# Minibinder variants against a bacterial NYN domain-containing protein

The binder covered a broad, mostly helical surface of its target, a bacterial NYN domain-containing protein. One side offered a helix rich in leucine and basic residues, flanked by loops. The other offered a charged helix leading to a hydrophobic patch near the C-terminus.

Target sequence: MAYLIDGNNLIGHFSSADLRDPQSKSLLVLKLQRFQRQKKTRVLVVFDGTADLNLIGKNYQRKNFSVIFPSFEQNADDTIKDIISKQTDLRRFFVVSSDREIRNFTKAKGAKSLSCEEFERELKSTLREQKKSLEEEKNVTPPSSFEINQWLKIFKDKK

The starting binder had 65 residues and three helices: NPPGLFYGMTEEQMIAIARAILTSLVNGGDVDASLDGLSELADYLDDDYFDRVIRRVLEEIKEAQ

Folding the sequences together gives this model.
Amino acid sequence: MAYLIDGNNLIGHFSSADLRDPQSKSLLVLKLQRFQRQKKTRVLVVFDGTADLNLIGKNYQRKNFSVIFPSFEQNADDTIKDIISKQTDLRRFFVVSSDREIRNFTKAKGAKSLSCEEFERELKSTLREQKKSLEEEKNVTPPSSFEINQWLKIFKDKK
Amino acid sequence: NPPGLFYGMTEEQMIAIARAILTSLVNGGDVDASLDGLSELADYLDDDYFDRVIRRVLEEIKEAQ
């Protein structure tokens, strides 16, 4: 089971303000990494342009999570089509885009097509299920000052 | 206004926690631990406020570079 995501198309679907926010790619990548962990699936996201995710980009490549930028002479659409064409089993391969050409290509190849709206609903539902499960599994109480300081210590003073 | 929007944490505490987690992630820290920490932080925030906190912290980290 895998999700191939048209990253620029997905950002554009949310709002034009998000497109002009320089952190929009990083925020989306963080949300998709949380989605990947909750779904326990493979996620690939393709962006146009070069790798300039300064805050998150260097650590965004993992076994089941990849951020892909096109080669010098391709665009994101070409890269997405190439990835689809190289899959040997498309029955559980989801392609996320609202671009008509990508959706038509996806269906013609036998992969599963999701619009950005359909995926956004699944993304929100998946992240909401994680939150609900944590509340149900533990007695949610306010963190103590000691717990807050433990959190700060764990993440403070990294190299 | 100490608690802010969420039960038991001030806004300053939430931002400090998010900064520590995201700084660790940017500096090559454990990705799985950082994502788990963000998910636990999300337990104390509504989704829109969580996104605003993360955006603010990412901007602060970028400006410090």

All structures and changes in binding were computed with a model, and none was measured. Each mutant was made from, and compared with, the best design so far, called the reference. Replacements always refer to the binder.

## Helix 1 and the N-terminal loop

V26L was predicted to leave binding about the same and was not kept. At the end of binder helix 1, valine had rested against target L55, whereas leucine met the neighboring I56. Binder Q13 also lost touch with target I148. Exchanging one hydrophobic partner for another apparently added little.

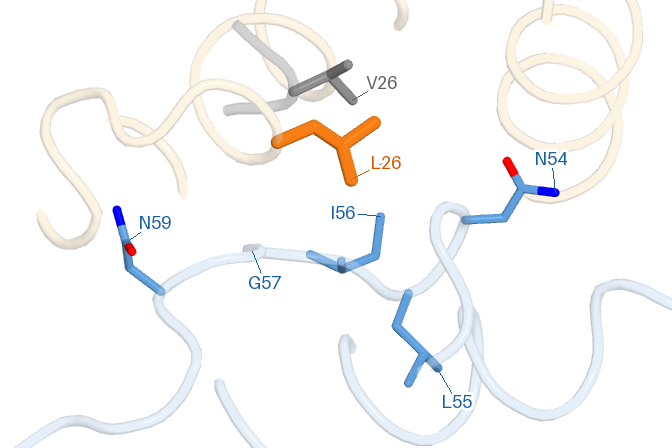
V26L beside target N54, L55, I56, G57 and N59, with the old side chain in gray, the new one in orange and target residues in blue. The close-ups each come from a single predicted structure, whose polar contacts are dashed; the text follows the consensus of the predictions, so the two can differ.

F6K was predicted to boost binding, and this mutant became the reference. The phenylalanine, in the binder's N-terminal loop, had no steady target partner. The lysine lay near target K131, a pairing of like charges that would ordinarily be unfavorable, so the contacts did not explain the gain.

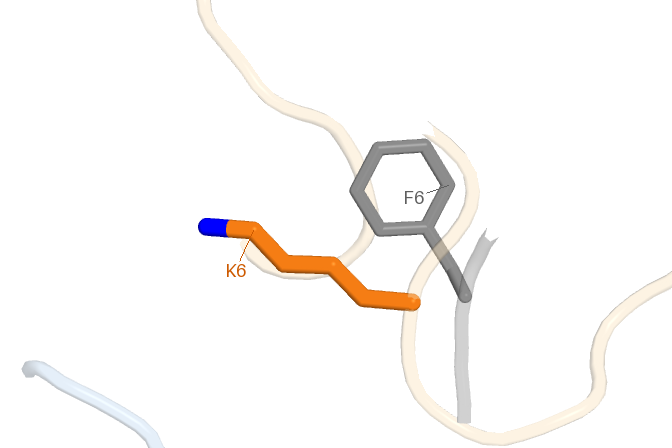
F6K, with no target residue near enough to be drawn.

## Helix 2 and the neighboring loop

The S39H mutant was inferior by the score and was dropped. Serine on helix 2 had hydrogen-bonded to target R34 and Q130, while histidine bonded to target Q38 instead. Elsewhere, binder F50 met target R34 and binder L58 left target Q23. The larger ring may not have fitted the polar niche that serine occupied.

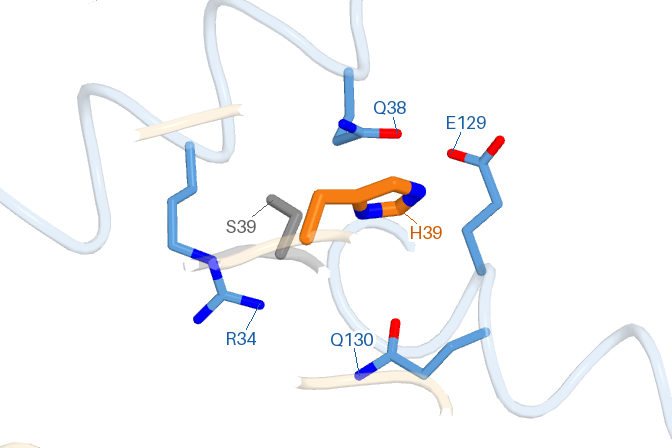
S39H with target R34, Q38, E129 and Q130.

D36V, also on helix 2, was predicted to diminish binding and was rejected. Aspartate had formed a salt bridge with target R37, which the uncharged valine hardly reached. Binder D32 stopped packing against that arginine, and binder S39 lost its hydrogen bond to target Q130, suggesting that the acid supported a wider polar network.

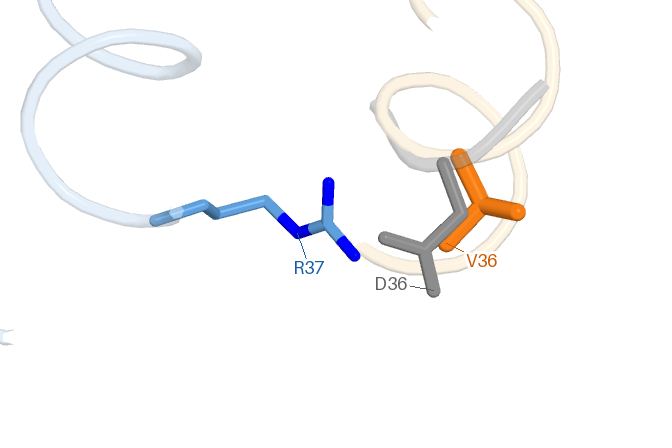
D36V next to target R37.

Y7D made no appreciable difference to the score, so tyrosine stayed. Its ring had extended from the N-terminal loop onto target V140, while aspartate only grazed target P142. Binder L25 gained contact with target I56, which may have offset the loss.

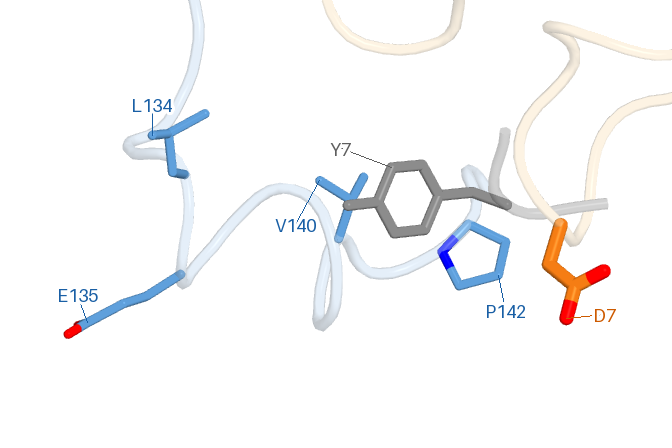
Y7D among target L134, E135, V140 and P142.

The A42V mutant was predicted to bind far more weakly and was discarded. This helix 2 position kept its backbone hydrogen bond to target K131, and valine added packing there. However, binder Y44 lost contact with target W151, and binder D47 lost its salt bridge to K131. The branched side chain probably crowded a close-fitting site and displaced its neighbors.

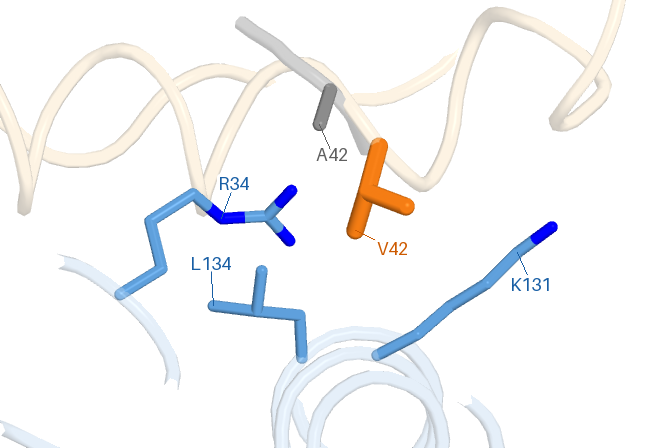
A42V with target R34, K131 and L134.

## Charged positions on helices 2 and 3

With E59R, the binder was predicted to bind more tightly, and the replacement was carried forward. Glutamate on helix 3 had only brushed target Q23, whereas arginine formed a salt bridge with target D21. Reversing the charge likely suited this acidic spot on the target.

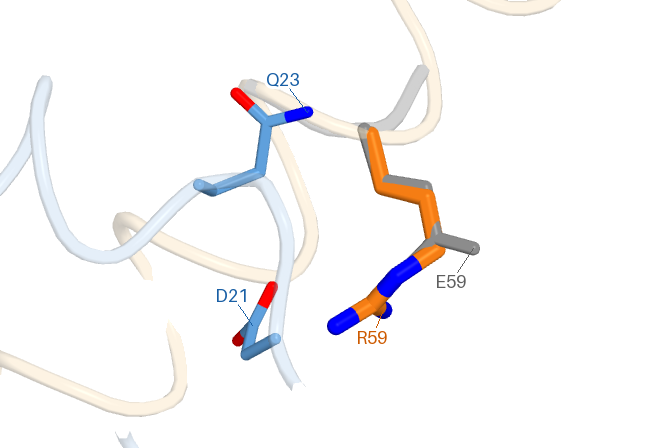
E59R near target D21 and Q23.

A33E scored about level with the reference and was not adopted. Alanine and glutamate alike made only marginal contact with target F155, so the added charge on helix 2 seemed to find no useful partner.

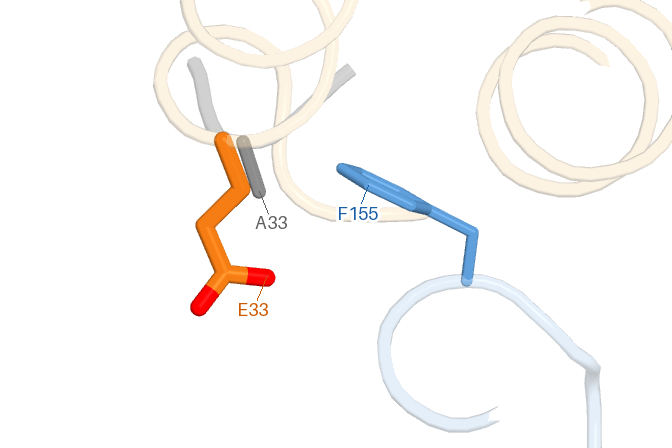
A33E beside target F155.

D32Q was predicted to diminish binding sharply, and aspartate was retained. From helix 2, it had formed salt bridges with target R37 and R62, while neutral glutamine scarcely reached R37. Binder L41 also left target W151, and binder R55 and K62 lost their bridges to target D18 and D52, respectively. Such scattered losses suggested that the charge helped position the whole binder.

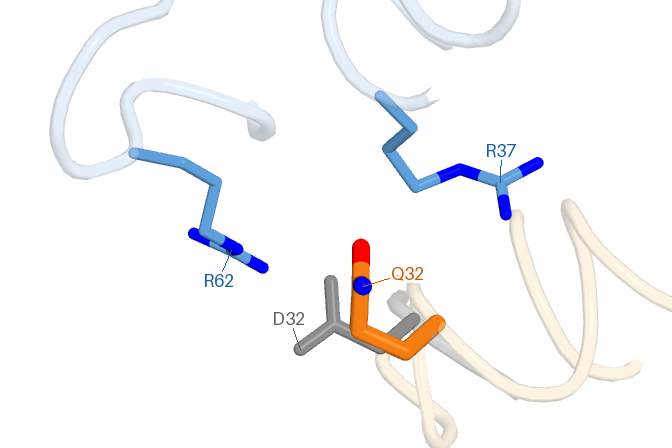
D32Q with target R37 and R62.

Predicted binding held roughly steady with R55I, which was not kept. Arginine on helix 3 had bridged to target D18 and D21 and hydrogen-bonded to target S24. Isoleucine simply lay against target D18, D21 and L27, and binder K62 lost its contacts with target D52 and L55. Exposed salt bridges compete with water, which may explain why removing these cost so little.

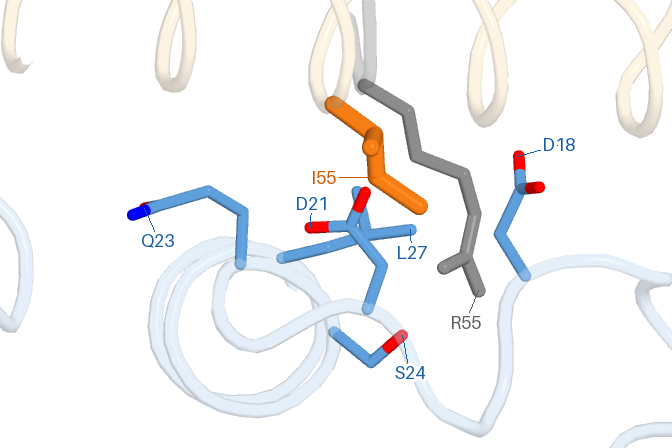
R55I among target D18, D21, Q23, S24 and L27.

## Hydrophobic positions on helix 1 and after helix 2

L22W was far inferior by the score and was rejected. Leucine on helix 1 had made only light contact with target L30. The mutant could not be placed on the target with confidence, leaving no reliable contacts to compare. The bulky indole might have disturbed either the binder's fold or its fit to the target.

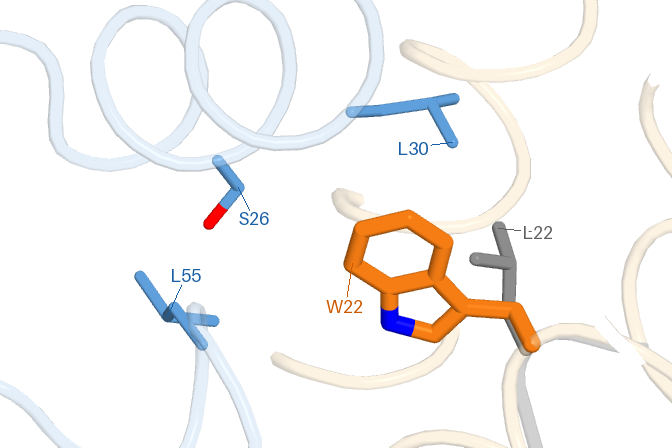
L22W with target S26, L30 and L55.

The L45A mutant was superior by the score and became the reference. In the loop after helix 2, leucine had hardly touched target K131, while alanine made a backbone hydrogen bond to it, as leucine had in the starting design. Binder L22 replaced binder L38 against target L30, binder D36 packed against target R37, and binder M9 left target P143. The smaller side chain may have let the loop settle more favorably.

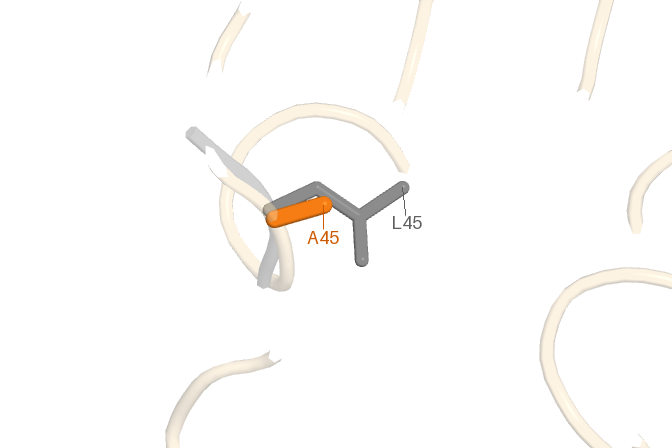
L45A, with no target residue close enough to appear.

I21V had essentially no effect on predicted binding, and isoleucine remained. Both side chains reached from helix 1 to target F155, so the shorter valine appeared sufficient for this hydrophobic contact.

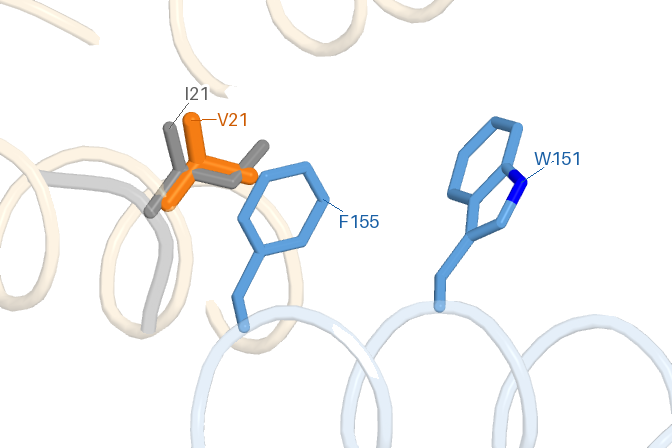
I21V beside target W151 and F155.

The I17Y mutant was predicted to bind about as well as the reference and was set aside. Isoleucine on helix 1 had touched target I148, W151 and L152, and tyrosine kept I148 and W151. Binder L38 regained target L30, while binder D36 stopped packing against target R37. The patch seemed to accept an aromatic ring without rewarding it.

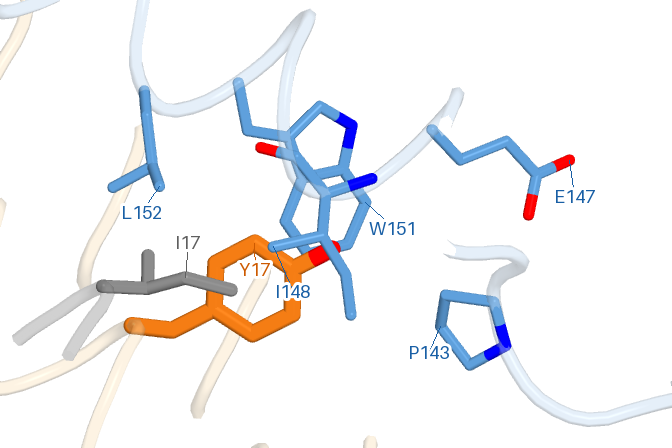
I17Y with target P143, E147, I148, W151 and L152.

## Helix 3

R55I, tried again in the updated reference, was neutral by the score and was not adopted. The arginine's polar bonds to target D18, D21 and S24 disappeared, and isoleucine rested on target Q23 and L27. Binder I17 also lost target L152. Contact with L27 survived in both backgrounds and may have mattered more than the charge.

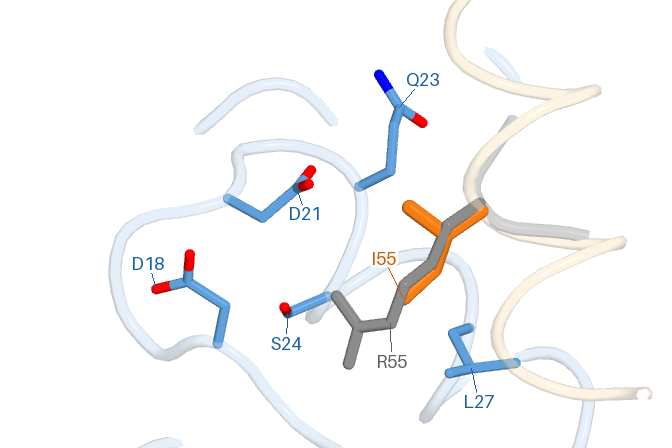
R55I shown with target D18, D21, Q23, S24 and L27.

## The target's C-terminal region

Q13M left predicted binding much as it was, and the reference stood. Glutamine on helix 1 already lay against target I148, and the more hydrophobic methionine reached no additional partner.

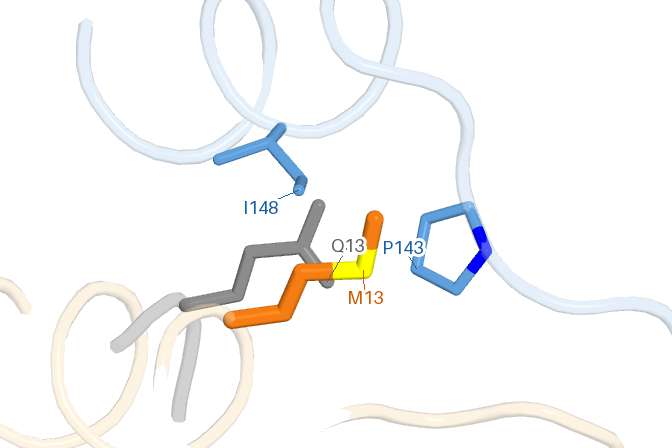
Q13M near target P143 and I148.

The score hardly moved with Y7L, which was not carried forward. Tyrosine had hydrogen-bonded to target E135 and touched target V140. Leucine gave up the bond but kept V140 and added target L134, while binder L58 gained target L55. Together with Y7D, this suggested a permissive loop position.

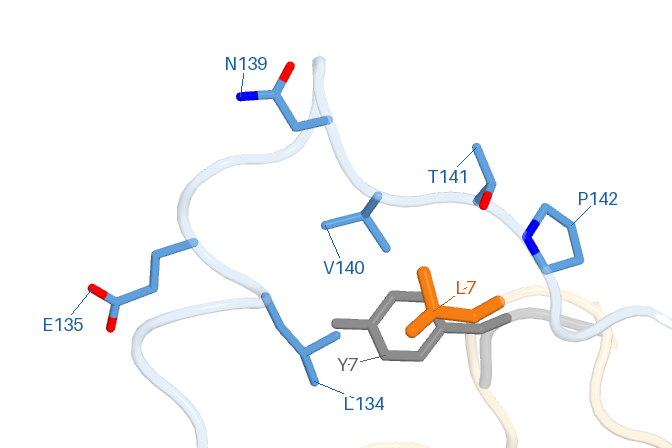
Y7L with target L134, E135, N139, V140, T141 and P142.

D43V was predicted to boost binding and entered the reference. Aspartate on helix 2 had lain against target K131 and L134 without forming a salt bridge. Valine kept those contacts and added target E135 and V140, so a nonpolar group probably suited this partly hydrophobic site better than an acid close to E135. Packing also shifted elsewhere, with gains at binder M9, L38 and A42 and losses at binder I17, L22 and D36.

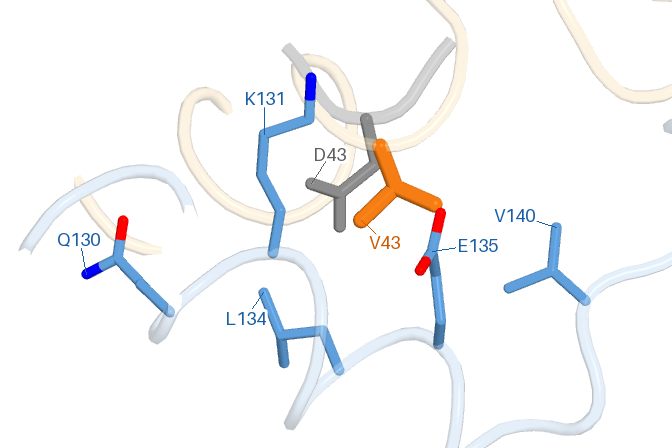
D43V among target Q130, K131, L134, E135 and V140.

## The loop between helices 1 and 2

G28L brought no clear change in predicted binding, so glycine stayed. It had skimmed target N59, whereas leucine leaned on target K58. Added contact with a flexible lysine presumably offered little.

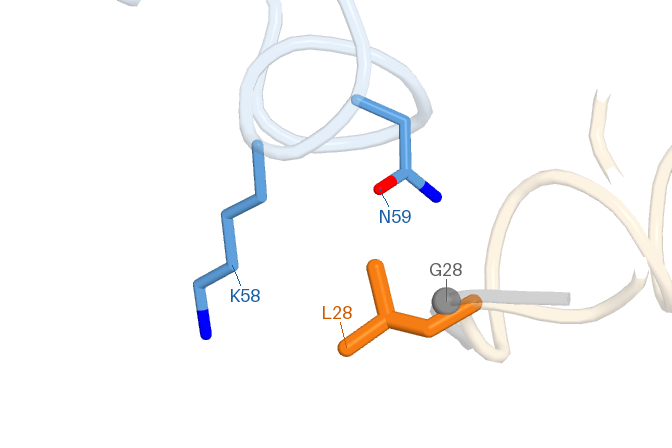
G28L beside target K58 and N59.

## The whole interface

The best design combined F6K, D43V, L45A and E59R. It was predicted to bind far more tightly than the starting binder, and its interface was modelled with confidence.

Final sequence: NPPGLKYGMTEEQMIAIARAILTSLVNGGDVDASLDGLSELAVYADDDYFDRVIRRVLREIKEAQ

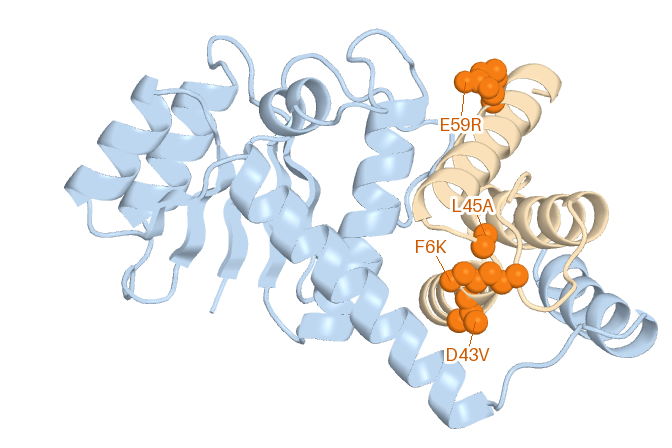
The final complex, with the target in pale blue, the binder in pale orange and side chains that differ from the start as orange spheres.

The predictions favored a binder anchored through helix 2, with acids at binder positions 32 and 36 facing target R37 and, for position 32, target R62. They preferred serine to histidine at position 39, alanine at 42 and 45 beside target K131, and nonpolar valine at 43 against target L134 and V140. Arginine at binder position 59 was also favored, although its bridge to target D21 was not a steady feature of the final complex. Lysine at position 6 helped for reasons the contacts did not reveal.

Binder positions 17 and 21 covered the hydrophobic patch of target I148, W151 and F155 and tolerated some change in size. The replacements tried at binder positions 7, 13, 26, 28, 33 and 55 made little difference. What the predictions disfavored was neutralizing binder D32 or D36, or adding bulk at binder L22, S39 or A42, with the largest penalties at 22, 32 and 42.